# Editing a nanobody against a viral HicA family toxin

The target was a viral protein of the HicA family, the toxin half of a type II toxin-antitoxin system.

Target sequence: MKTDKAIEKMRRNKRNWTIPKLKVIAARCGISCVSNGSTHHVFRLEGVVEHLSIPFNGKDIHPDYITKFLRLIDKATGEK

Starting nanobody: EVQLVESGGGLVQPGGSLRLSCAASGVTGDIVYVGWFRQAPGKGREFVATHVSSDILRRTNYADSVKGRFTISRDNAGNSVYLQMNSLRAEDTAVYYCLFTIVRNGGNETVYNYWGQGTQVTVSS

In silico complex, binder last:
């Protein structure tokens, strides 16, 4: 039994997340992150058509993208 | 270099069982996501069963069409993943592919995906 506290912290508070922090969490869920030039970061789970593109701005990520990121994790893991 | 060897496919009657195996060699890093996918003739590759196992998350997921009939498992001592398939039906006929996702030490965002070559499962009277 292990649910990482980072994912639960993110569910409780969707503010103050950055691309580097998301990359670490994504990798541990099997989700890759590729930069599309300097404009977007694309998070993708292999074998799944759905992906998430987040605009690069060098600052905290808007909470709406955190909600979408959590949905991508739920698809990778079968949680709703 | 990581290599995957799939086995266990074959021809089986409806209602029968098969056990697929996928063994990885040459693994460097942490295997954080494993899965089985399938591709039927004339269709795209579809999700069958996956298991995330890492320091931050441990979850198993099944496609609705296989829940209760298929079980994914992983060898504790090695780098092998299995798919136990029970109560097989004609619509399960497909080439089955294993997937290993590895995160390498020293690059937390570096994710490597490896696919097997596929093993045929045919369910027919």
């Amino acid at each position: 039994m292990k649910t990482d506290k980072a994912i639960e912290k993110m569910r409780r508070n969707k503010r103050n997340w950055t691309i580097p922090k998301l990359k670490v969490i994504a990798a541990r869920c099997g989700i890759s992150c590729v930069s599309n030039g300097s404009t977007h970061h694309v998070f993708r789970l292999e074998g799944v058509v759905e992906h998430l593109s987040i605009p690069f701005n060098g600052k905290d990520i808007h909470p709406d993208y955190i909600t979408k990121f959590l949905r991508l994790i739920d698809k990778a893991t079968g949680e709703k | 270099e990581v290599q995957l060897v799939e086995s266990g496919g074959g021809l089986v009657q409806p209602g029968g069982s098969l056990r697929l195996s996928c063994a990885a060699s040459g693994v460097t890093g942490d295997i954080v996501y494993v899965g089985w996918f399938r591709q039927a003739p004339g269709k795209g590759r579809e999700f069958v069963a996956t298991h995330v196992s890492s320091d931050i998350l441990r979850r198993t997921n099944y496609a609705d069409s296989v829940k209760g009939r298929f079980t994914i498992s992983r060898d504790n001592a090695g780098n092998s993943v299995y798919l136990q398939m029970n109560s097989l039906r004609a619509e399960d006929t497909a080439v089955y592919y294993c997937l290993f996702t590895i995160v390498r030490n020293g690059g937390n965002e570096t994710v490597y995906n490896y696919w097997g070559q596929g093993t045929q499962v045919t369910v027919s009277s």

The site on the toxin included a helix end (Ala27, Arg28, Cys29), the nearby Gly30 and Ser32, a loop from Leu45 to Gly47, and the stretch from Thr77 to Glu79. All structures and binding effects here were computed, not measured. Numbering is sequential along each chain and follows no antibody scheme. Every edit was made in the nanobody, and each mutant was built on and compared with the best design so far.

## Arginine 59 to leucine

Arg59 in CDR2 lay against the toxin's Thr77 and formed a salt bridge with Glu79. Leucine brought a large predicted loss and was discarded. The complex could not be modelled reliably, but losing the charge that paired with Glu79 was a plausible cause.

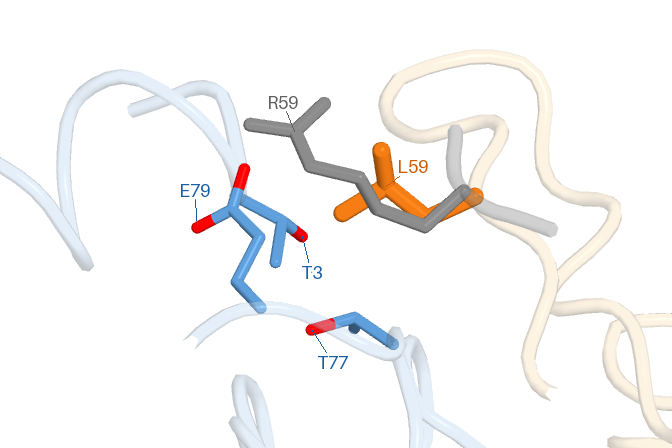
Arginine 59 to leucine near Thr77 and Glu79, with the old side chain gray, the new one orange and target residues blue. Here and below, any dashes link polar atoms that lie close in one sampled model; only those that persist from model to model count as bonds in the text.

## Serine 54 to tryptophan

Ser54 in CDR2 hydrogen-bonded to the backbone of the target's Arg28. With tryptophan, predicted affinity was far lower. No dependable binding arrangement emerged; a bulky indole probably could not fit where a small hydroxyl had approached the main chain.

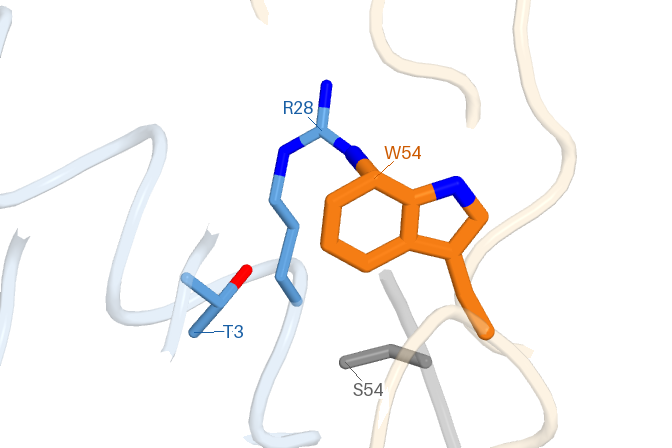
Serine 54 to tryptophan, with target Thr3 and Arg28.

## Leucine 57 to phenylalanine

Leu57 in CDR2 only grazed the toxin's Asp4, Ile7, Cys29 and Thr77. Phenylalanine left predicted affinity about the same and was not kept. The ring rested on Cys29 and Thr77, but the nanobody shifted, gaining some contacts and losing others around the Leu45 loop. These changes may have cancelled out.

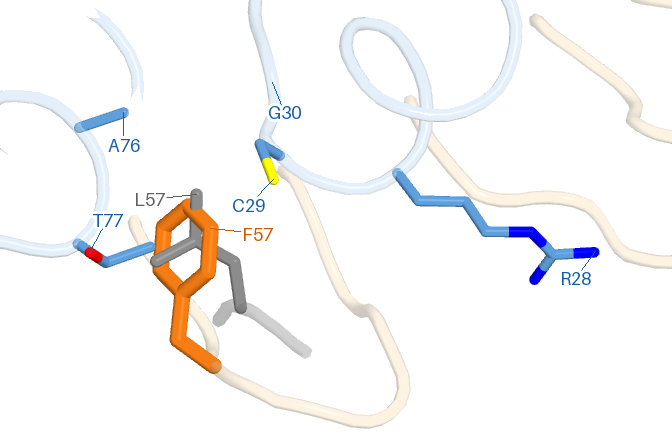
Leucine 57 to phenylalanine near target Cys29 and Thr77, with the old binder laid onto the new pose.

## Leucine 57 to tyrosine

The same lightly engaged leucine next became tyrosine. This mutant was an equally good predicted binder, or nearly so, and leucine stayed. Tyrosine also met Cys29 and Thr77 in a shifted pose, while the binder's Arg59 came off Thr77. Either ring seemed to trade contacts without net benefit.

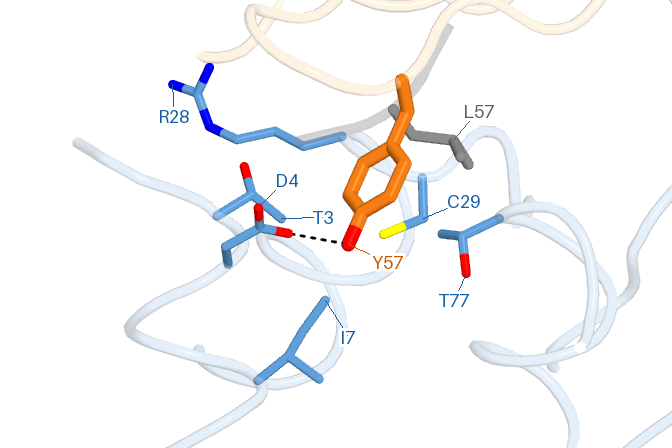
Leucine 57 to tyrosine near target Cys29 and Thr77, with the old binder laid onto the new pose.

## Aspartate 55 to lysine

Asp55 in CDR2 formed a salt bridge with the toxin's Arg28. Lysine made a poorer predicted binder and was dropped. Its placement was uncertain, though a positive charge facing arginine would be expected to turn attraction into repulsion.

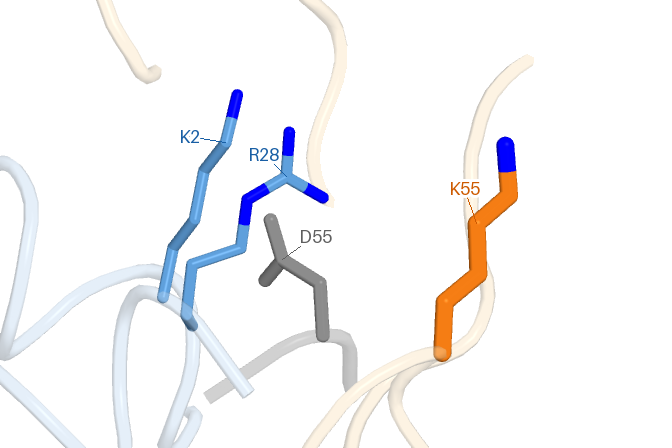
Aspartate 55 to lysine, with target Lys2 and Arg28.

## Tyrosine 33 to leucine

Tyr33 in CDR1 leaned on the target's Leu45. Leucine made little predicted difference, so tyrosine remained. The smaller side chain merely brushed Cys29, Gly30 and Leu45, suggesting that the ring's packing had contributed little.

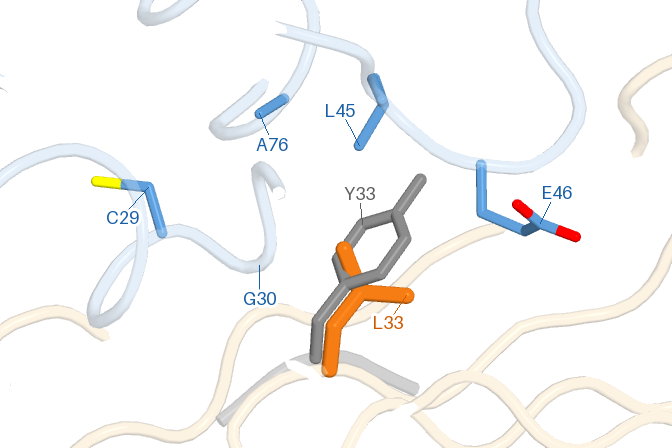
Tyrosine 33 to leucine, with target Cys29, Gly30 and Leu45.

## Isoleucine 56 to serine

Ile56 in CDR2 sat against the toxin's Cys29. Serine gave a predicted gain and was carried forward. It contacted Lys2 and hydrogen-bonded to Asp4, near the toxin's N-terminus. A small hydroxyl probably suited this charged patch, where isoleucine had no hydrogen bond to offer.

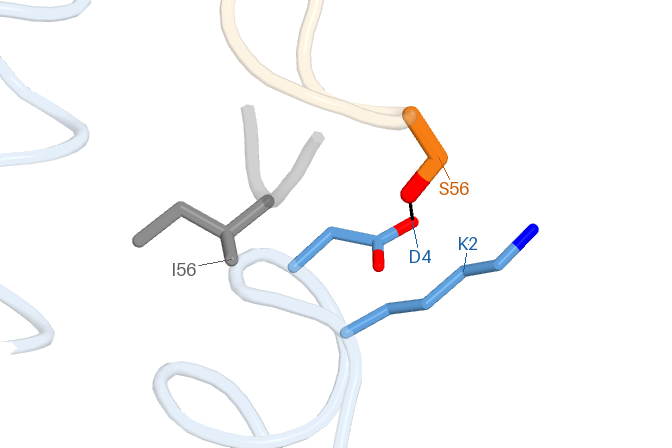
Isoleucine 56 to serine near target Lys2 and Asp4, with the old binder laid onto the new pose.

## Aspartate 55 to arginine

With Ser56 in place, Asp55 hydrogen-bonded to the target's Thr3. Predicted affinity was lower with arginine, and aspartate stayed. Arg55 found no lasting partner. It probably could not replace the carboxylate as an acceptor, and the toxin's Lys2 and Arg28 would tend to repel it.

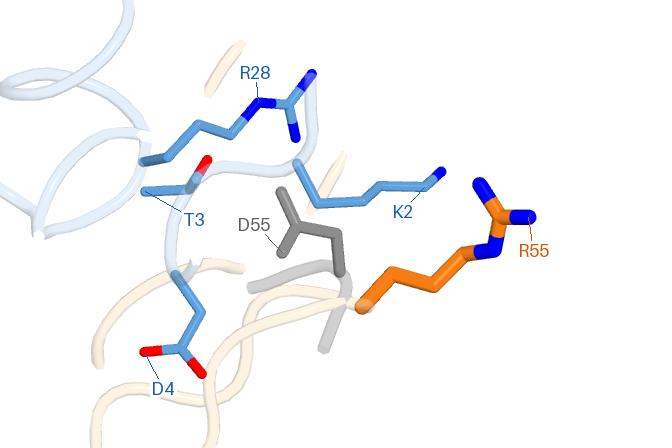
Aspartate 55 to arginine, with target Lys2, Thr3 and Arg28.

## Valine 103 to isoleucine

Val103 in CDR3 touched the toxin's Ala27. The isoleucine mutant was a better predicted binder and became the best design so far. Ile103 lay against Arg28 and the pose moved: the binder's Val32 reached Ala27 and Phe47 met Glu46 and Gly47, while the salt bridge from Arg59 to Glu79 was among the contacts lost. The extra carbon may have improved the fit against the helix, though the rearrangement blurred the cause.

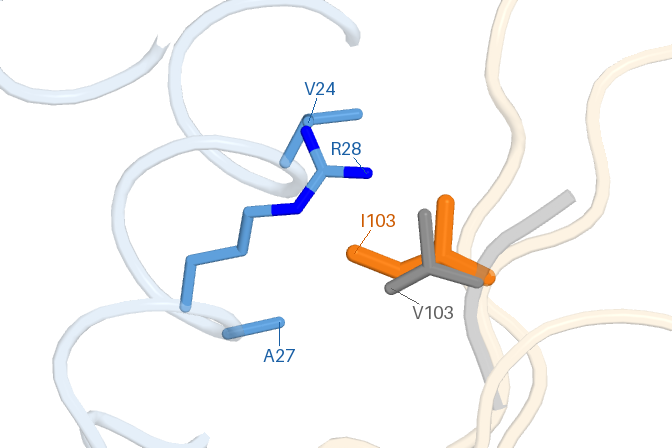
Valine 103 to isoleucine near target Ala27 and Arg28, with the old binder laid onto the new pose.

## Valine 52 to glutamine

Val52 in CDR2 rested on the target's Gly30. Glutamine caused a large predicted loss and was set aside. It touched Cys29 and Gly30 and even hydrogen-bonded to the Gly30 backbone, but the binder's Asp55 and Ser56 both lost hold of Thr3. The longer side chain apparently gained its bond at the expense of more valuable ones nearby.

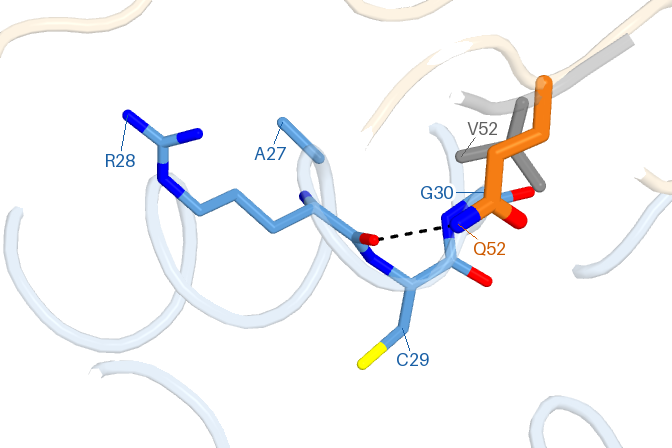
Valine 52 to glutamine, with target Cys29 and Gly30.

## Aspartate 55 to asparagine

Asp55 now hydrogen-bonded to both the side chain and backbone of the toxin's Thr3. Asparagine lowered predicted affinity and was not adopted. It only skimmed Lys2, Thr3 and Arg28, and Ser56 slipped off Thr3. New contacts elsewhere, including a salt bridge from the binder's Asp30 to Arg28, did not compensate. Since asparagine is close to aspartate in shape, the charged carboxylate itself seemed important.

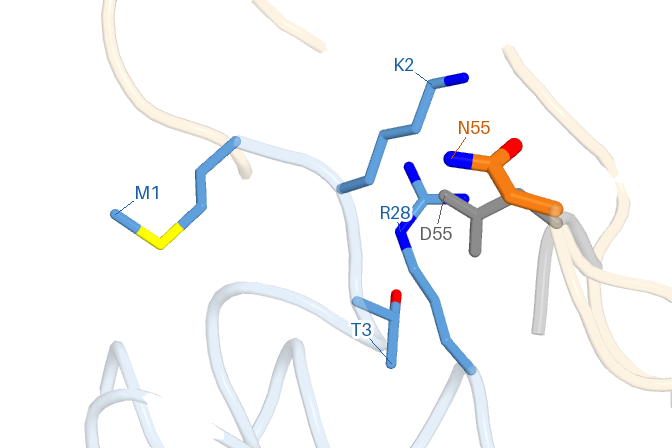
Aspartate 55 to asparagine, with target Lys2, Thr3 and Arg28.

## Aspartate 55 to glycine

Glycine removed the side chain that bonded to the target's Thr3 altogether. The result was a poorer predicted binder, so Asp55 remained. Gly55 made only faint contact with Met1, and the binder's Ser56 lost both Thr3 and its hydrogen bond to Asp4. Aspartate may therefore have helped position its neighbor.

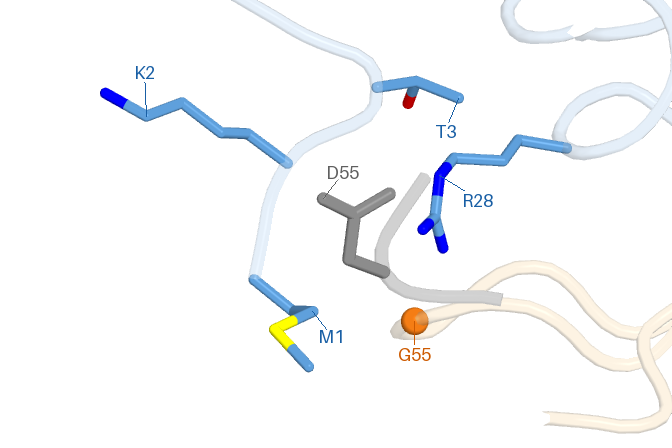
Aspartate 55 to glycine, with target Met1 and Thr3.

## Isoleucine 103 to glutamate

Ile103 lay along the toxin's Arg28. With glutamate there, predicted affinity fell sharply, and isoleucine was retained. No trustworthy pose was found. Although glutamate can pair with arginine, this position probably needed nonpolar packing, which both valine and isoleucine supplied.

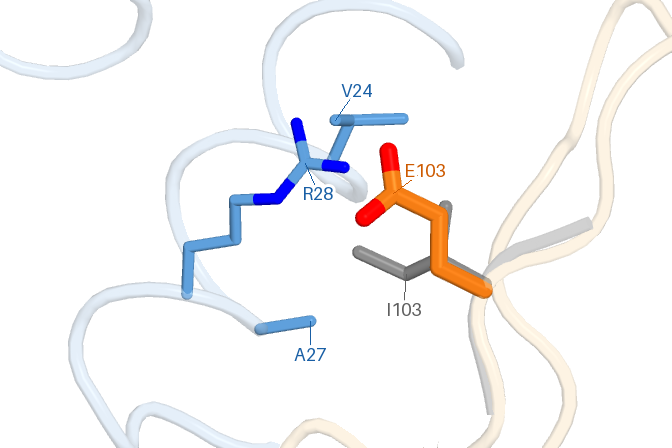
Isoleucine 103 to glutamate near target Val24, Ala27 and Arg28, with the variant laid onto the earlier design's pose.

## Valine 32 to phenylalanine

Val32 in CDR1 was in contact with the target's Ala27. Phenylalanine made a much poorer predicted binder and went no further. The modelled arrangement was unreliable, but the ring may have been too large for the space beside the helix.

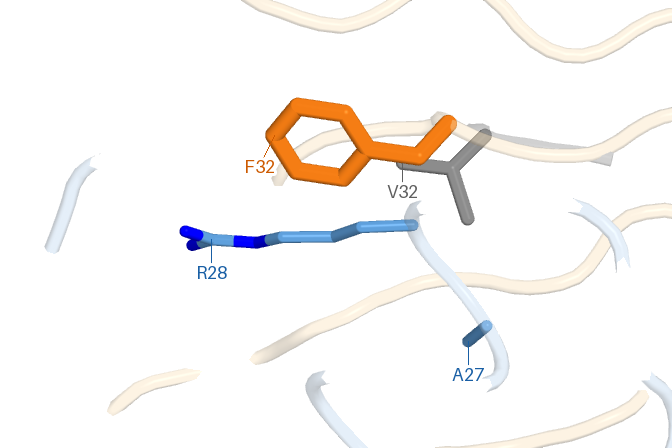
Valine 32 to phenylalanine, with target Ala27 and Arg28.

## Threonine 101 to asparagine

Thr101 in CDR3 had only slight contact with the toxin's Ala27. Asparagine produced a large predicted loss, and threonine stayed. Asn101 held no consistent target contact. The contacts did not explain so large an effect; threonine may have supported the shape of CDR3.

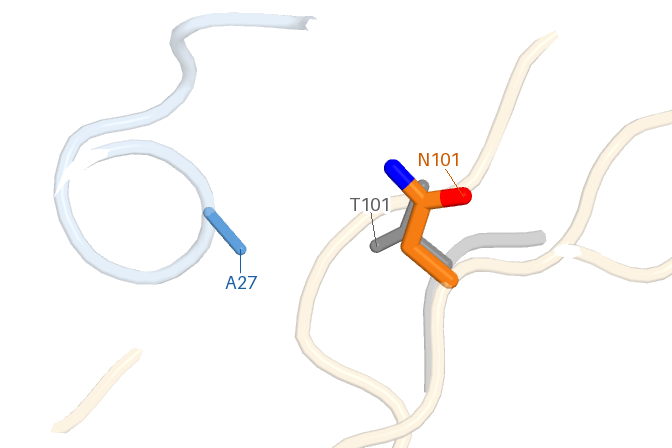
Threonine 101 to asparagine, with target Ala27.

## Tyrosine 33 to arginine

By this point Tyr33 sat on the target's Gly30. Predicted affinity was higher with arginine, and this mutant became the best design so far. Arg33 stretched across Gly30 and Leu45 and hydrogen-bonded to the backbone of Glu46. The pose shifted: the binder's Asp55 regained its salt bridge with Arg28, while Val32 left Ala27, and Phe37 and Phe47 left Glu46. A long side chain with a donor at its tip probably helped by combining packing with a bond that neither tyrosine nor leucine had made.

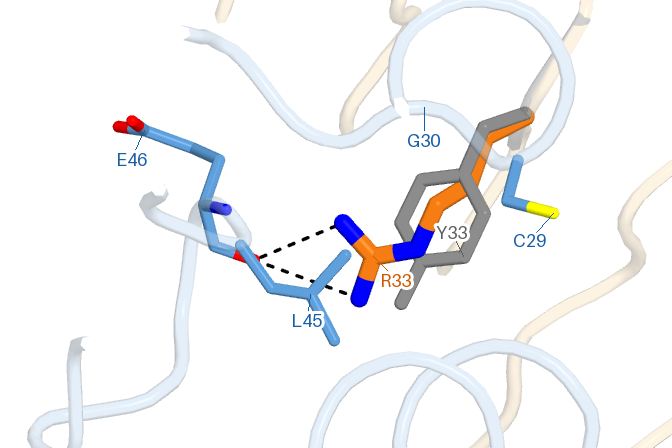
Tyrosine 33 to arginine near target Gly30, Leu45 and Glu46, with the old binder laid onto the new pose.

## Aspartate 55 to glycine, with Arg33 present

In this background, Asp55 touched the toxin's Lys2, hydrogen-bonded to the Thr3 side chain and backbone, and paired with Arg28. Glycine again meant a predicted loss and was discarded. It made no persistent contact, and Ser56 came away from Lys2. The binder's Glu109 picked up a salt bridge with Arg28, which apparently could not replace the whole network.

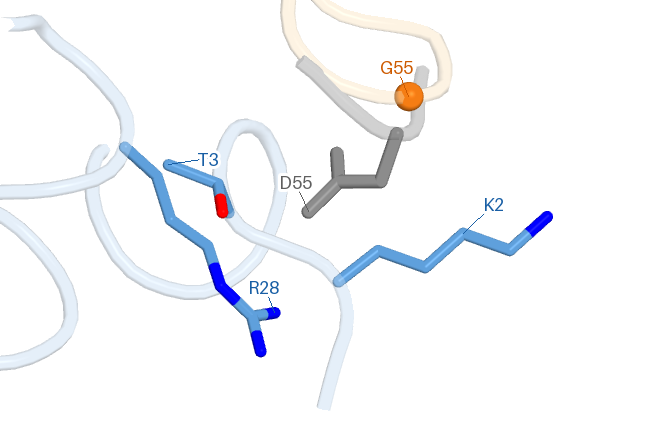
Aspartate 55 to glycine, with target Lys2, Thr3 and Arg28.

## Serine 56 to phenylalanine

Ser56 contacted the target's Lys2 and hydrogen-bonded to Asp4. The phenylalanine mutant was a poorer predicted binder, so serine was kept. The ring never settled against the toxin. Like the original isoleucine, it was bulky and lacked a hydroxyl, which likely made it a poorer match for this polar patch.

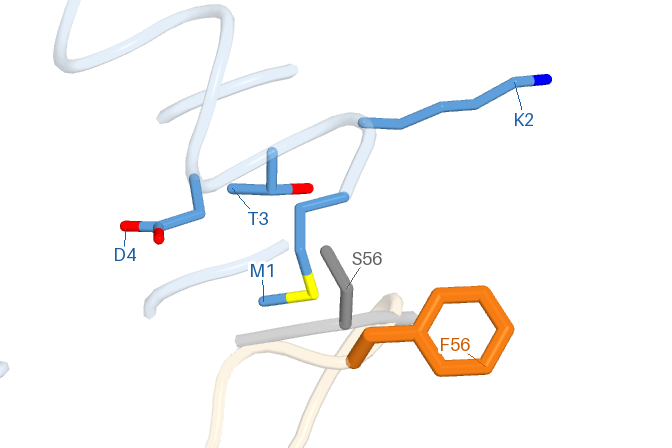
Serine 56 to phenylalanine, with target Lys2 and Asp4.

## Aspartate 55 to leucine

Leucine replaced the aspartate that linked the toxin's Lys2, Thr3 and Arg28. Predicted affinity was far lower, and the edit was dropped. Leu55 had no stable partner, although the binder's Leu57 gained contact with Thr77. A nonpolar side chain presumably left those polar groups unsatisfied.

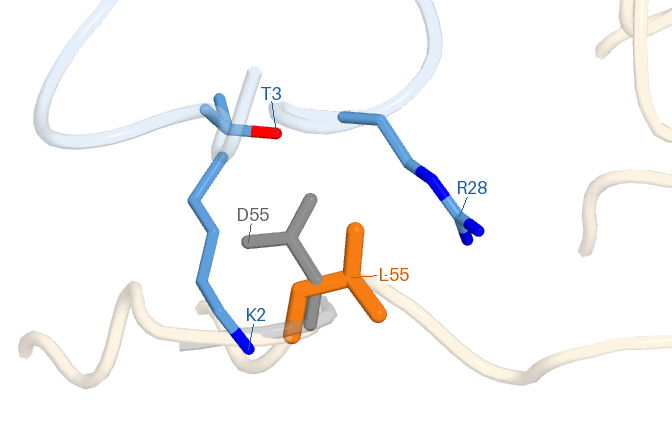
Aspartate 55 to leucine, with target Lys2, Thr3 and Arg28.

## The final design

The best design overall carried three edits: isoleucine 56 to serine, valine 103 to isoleucine and tyrosine 33 to arginine. It was a far better predicted binder than the start, with a confidently modelled interface.

Final nanobody: EVQLVESGGGLVQPGGSLRLSCAASGVTGDIVRVGWFRQAPGKGREFVATHVSSDSLRRTNYADSVKGRFTISRDNAGNSVYLQMNSLRAEDTAVYYCLFTIIRNGGNETVYNYWGQGTQVTVSS

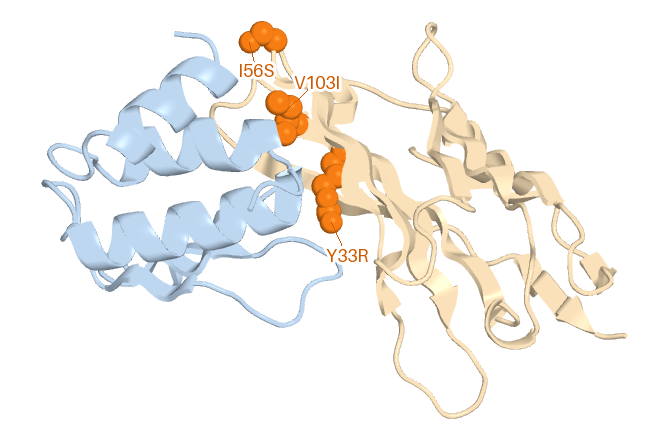
The whole final complex, with the target pale blue, the binder pale orange and side chains that differ from the start as orange spheres.

## What this target wants from a binder

The predictions favored small polar side chains at binder positions 54 to 56: serine bonding to the Arg28 backbone, aspartate engaging Thr3 and Arg28, and serine bonding to Asp4. Position 55 was strict, as every positive, neutral or nonpolar replacement tried lowered predicted affinity.

Arginine was favored at binder position 33, reaching the Glu46 backbone, and at 59, pairing with Glu79. Along the helix end, the predictions preferred modest aliphatic side chains, with valine at 32 and 52 and isoleucine at 103, which finished against Ala27. Threonine was preferred at 101. The binder's Phe37, Leu99, Asn113 and Trp115 covered Glu46 and Gly47, but were never varied.

The predictions argued against large rings at binder positions 32, 54 and 56, glutamine at 52, asparagine at 101, glutamate at 103 and leucine at 59. Position 57 tolerated rings without gaining from them. A new contact did not by itself raise predicted affinity, especially when it came at the cost of the hydrogen bonds to the toxin's N-terminus.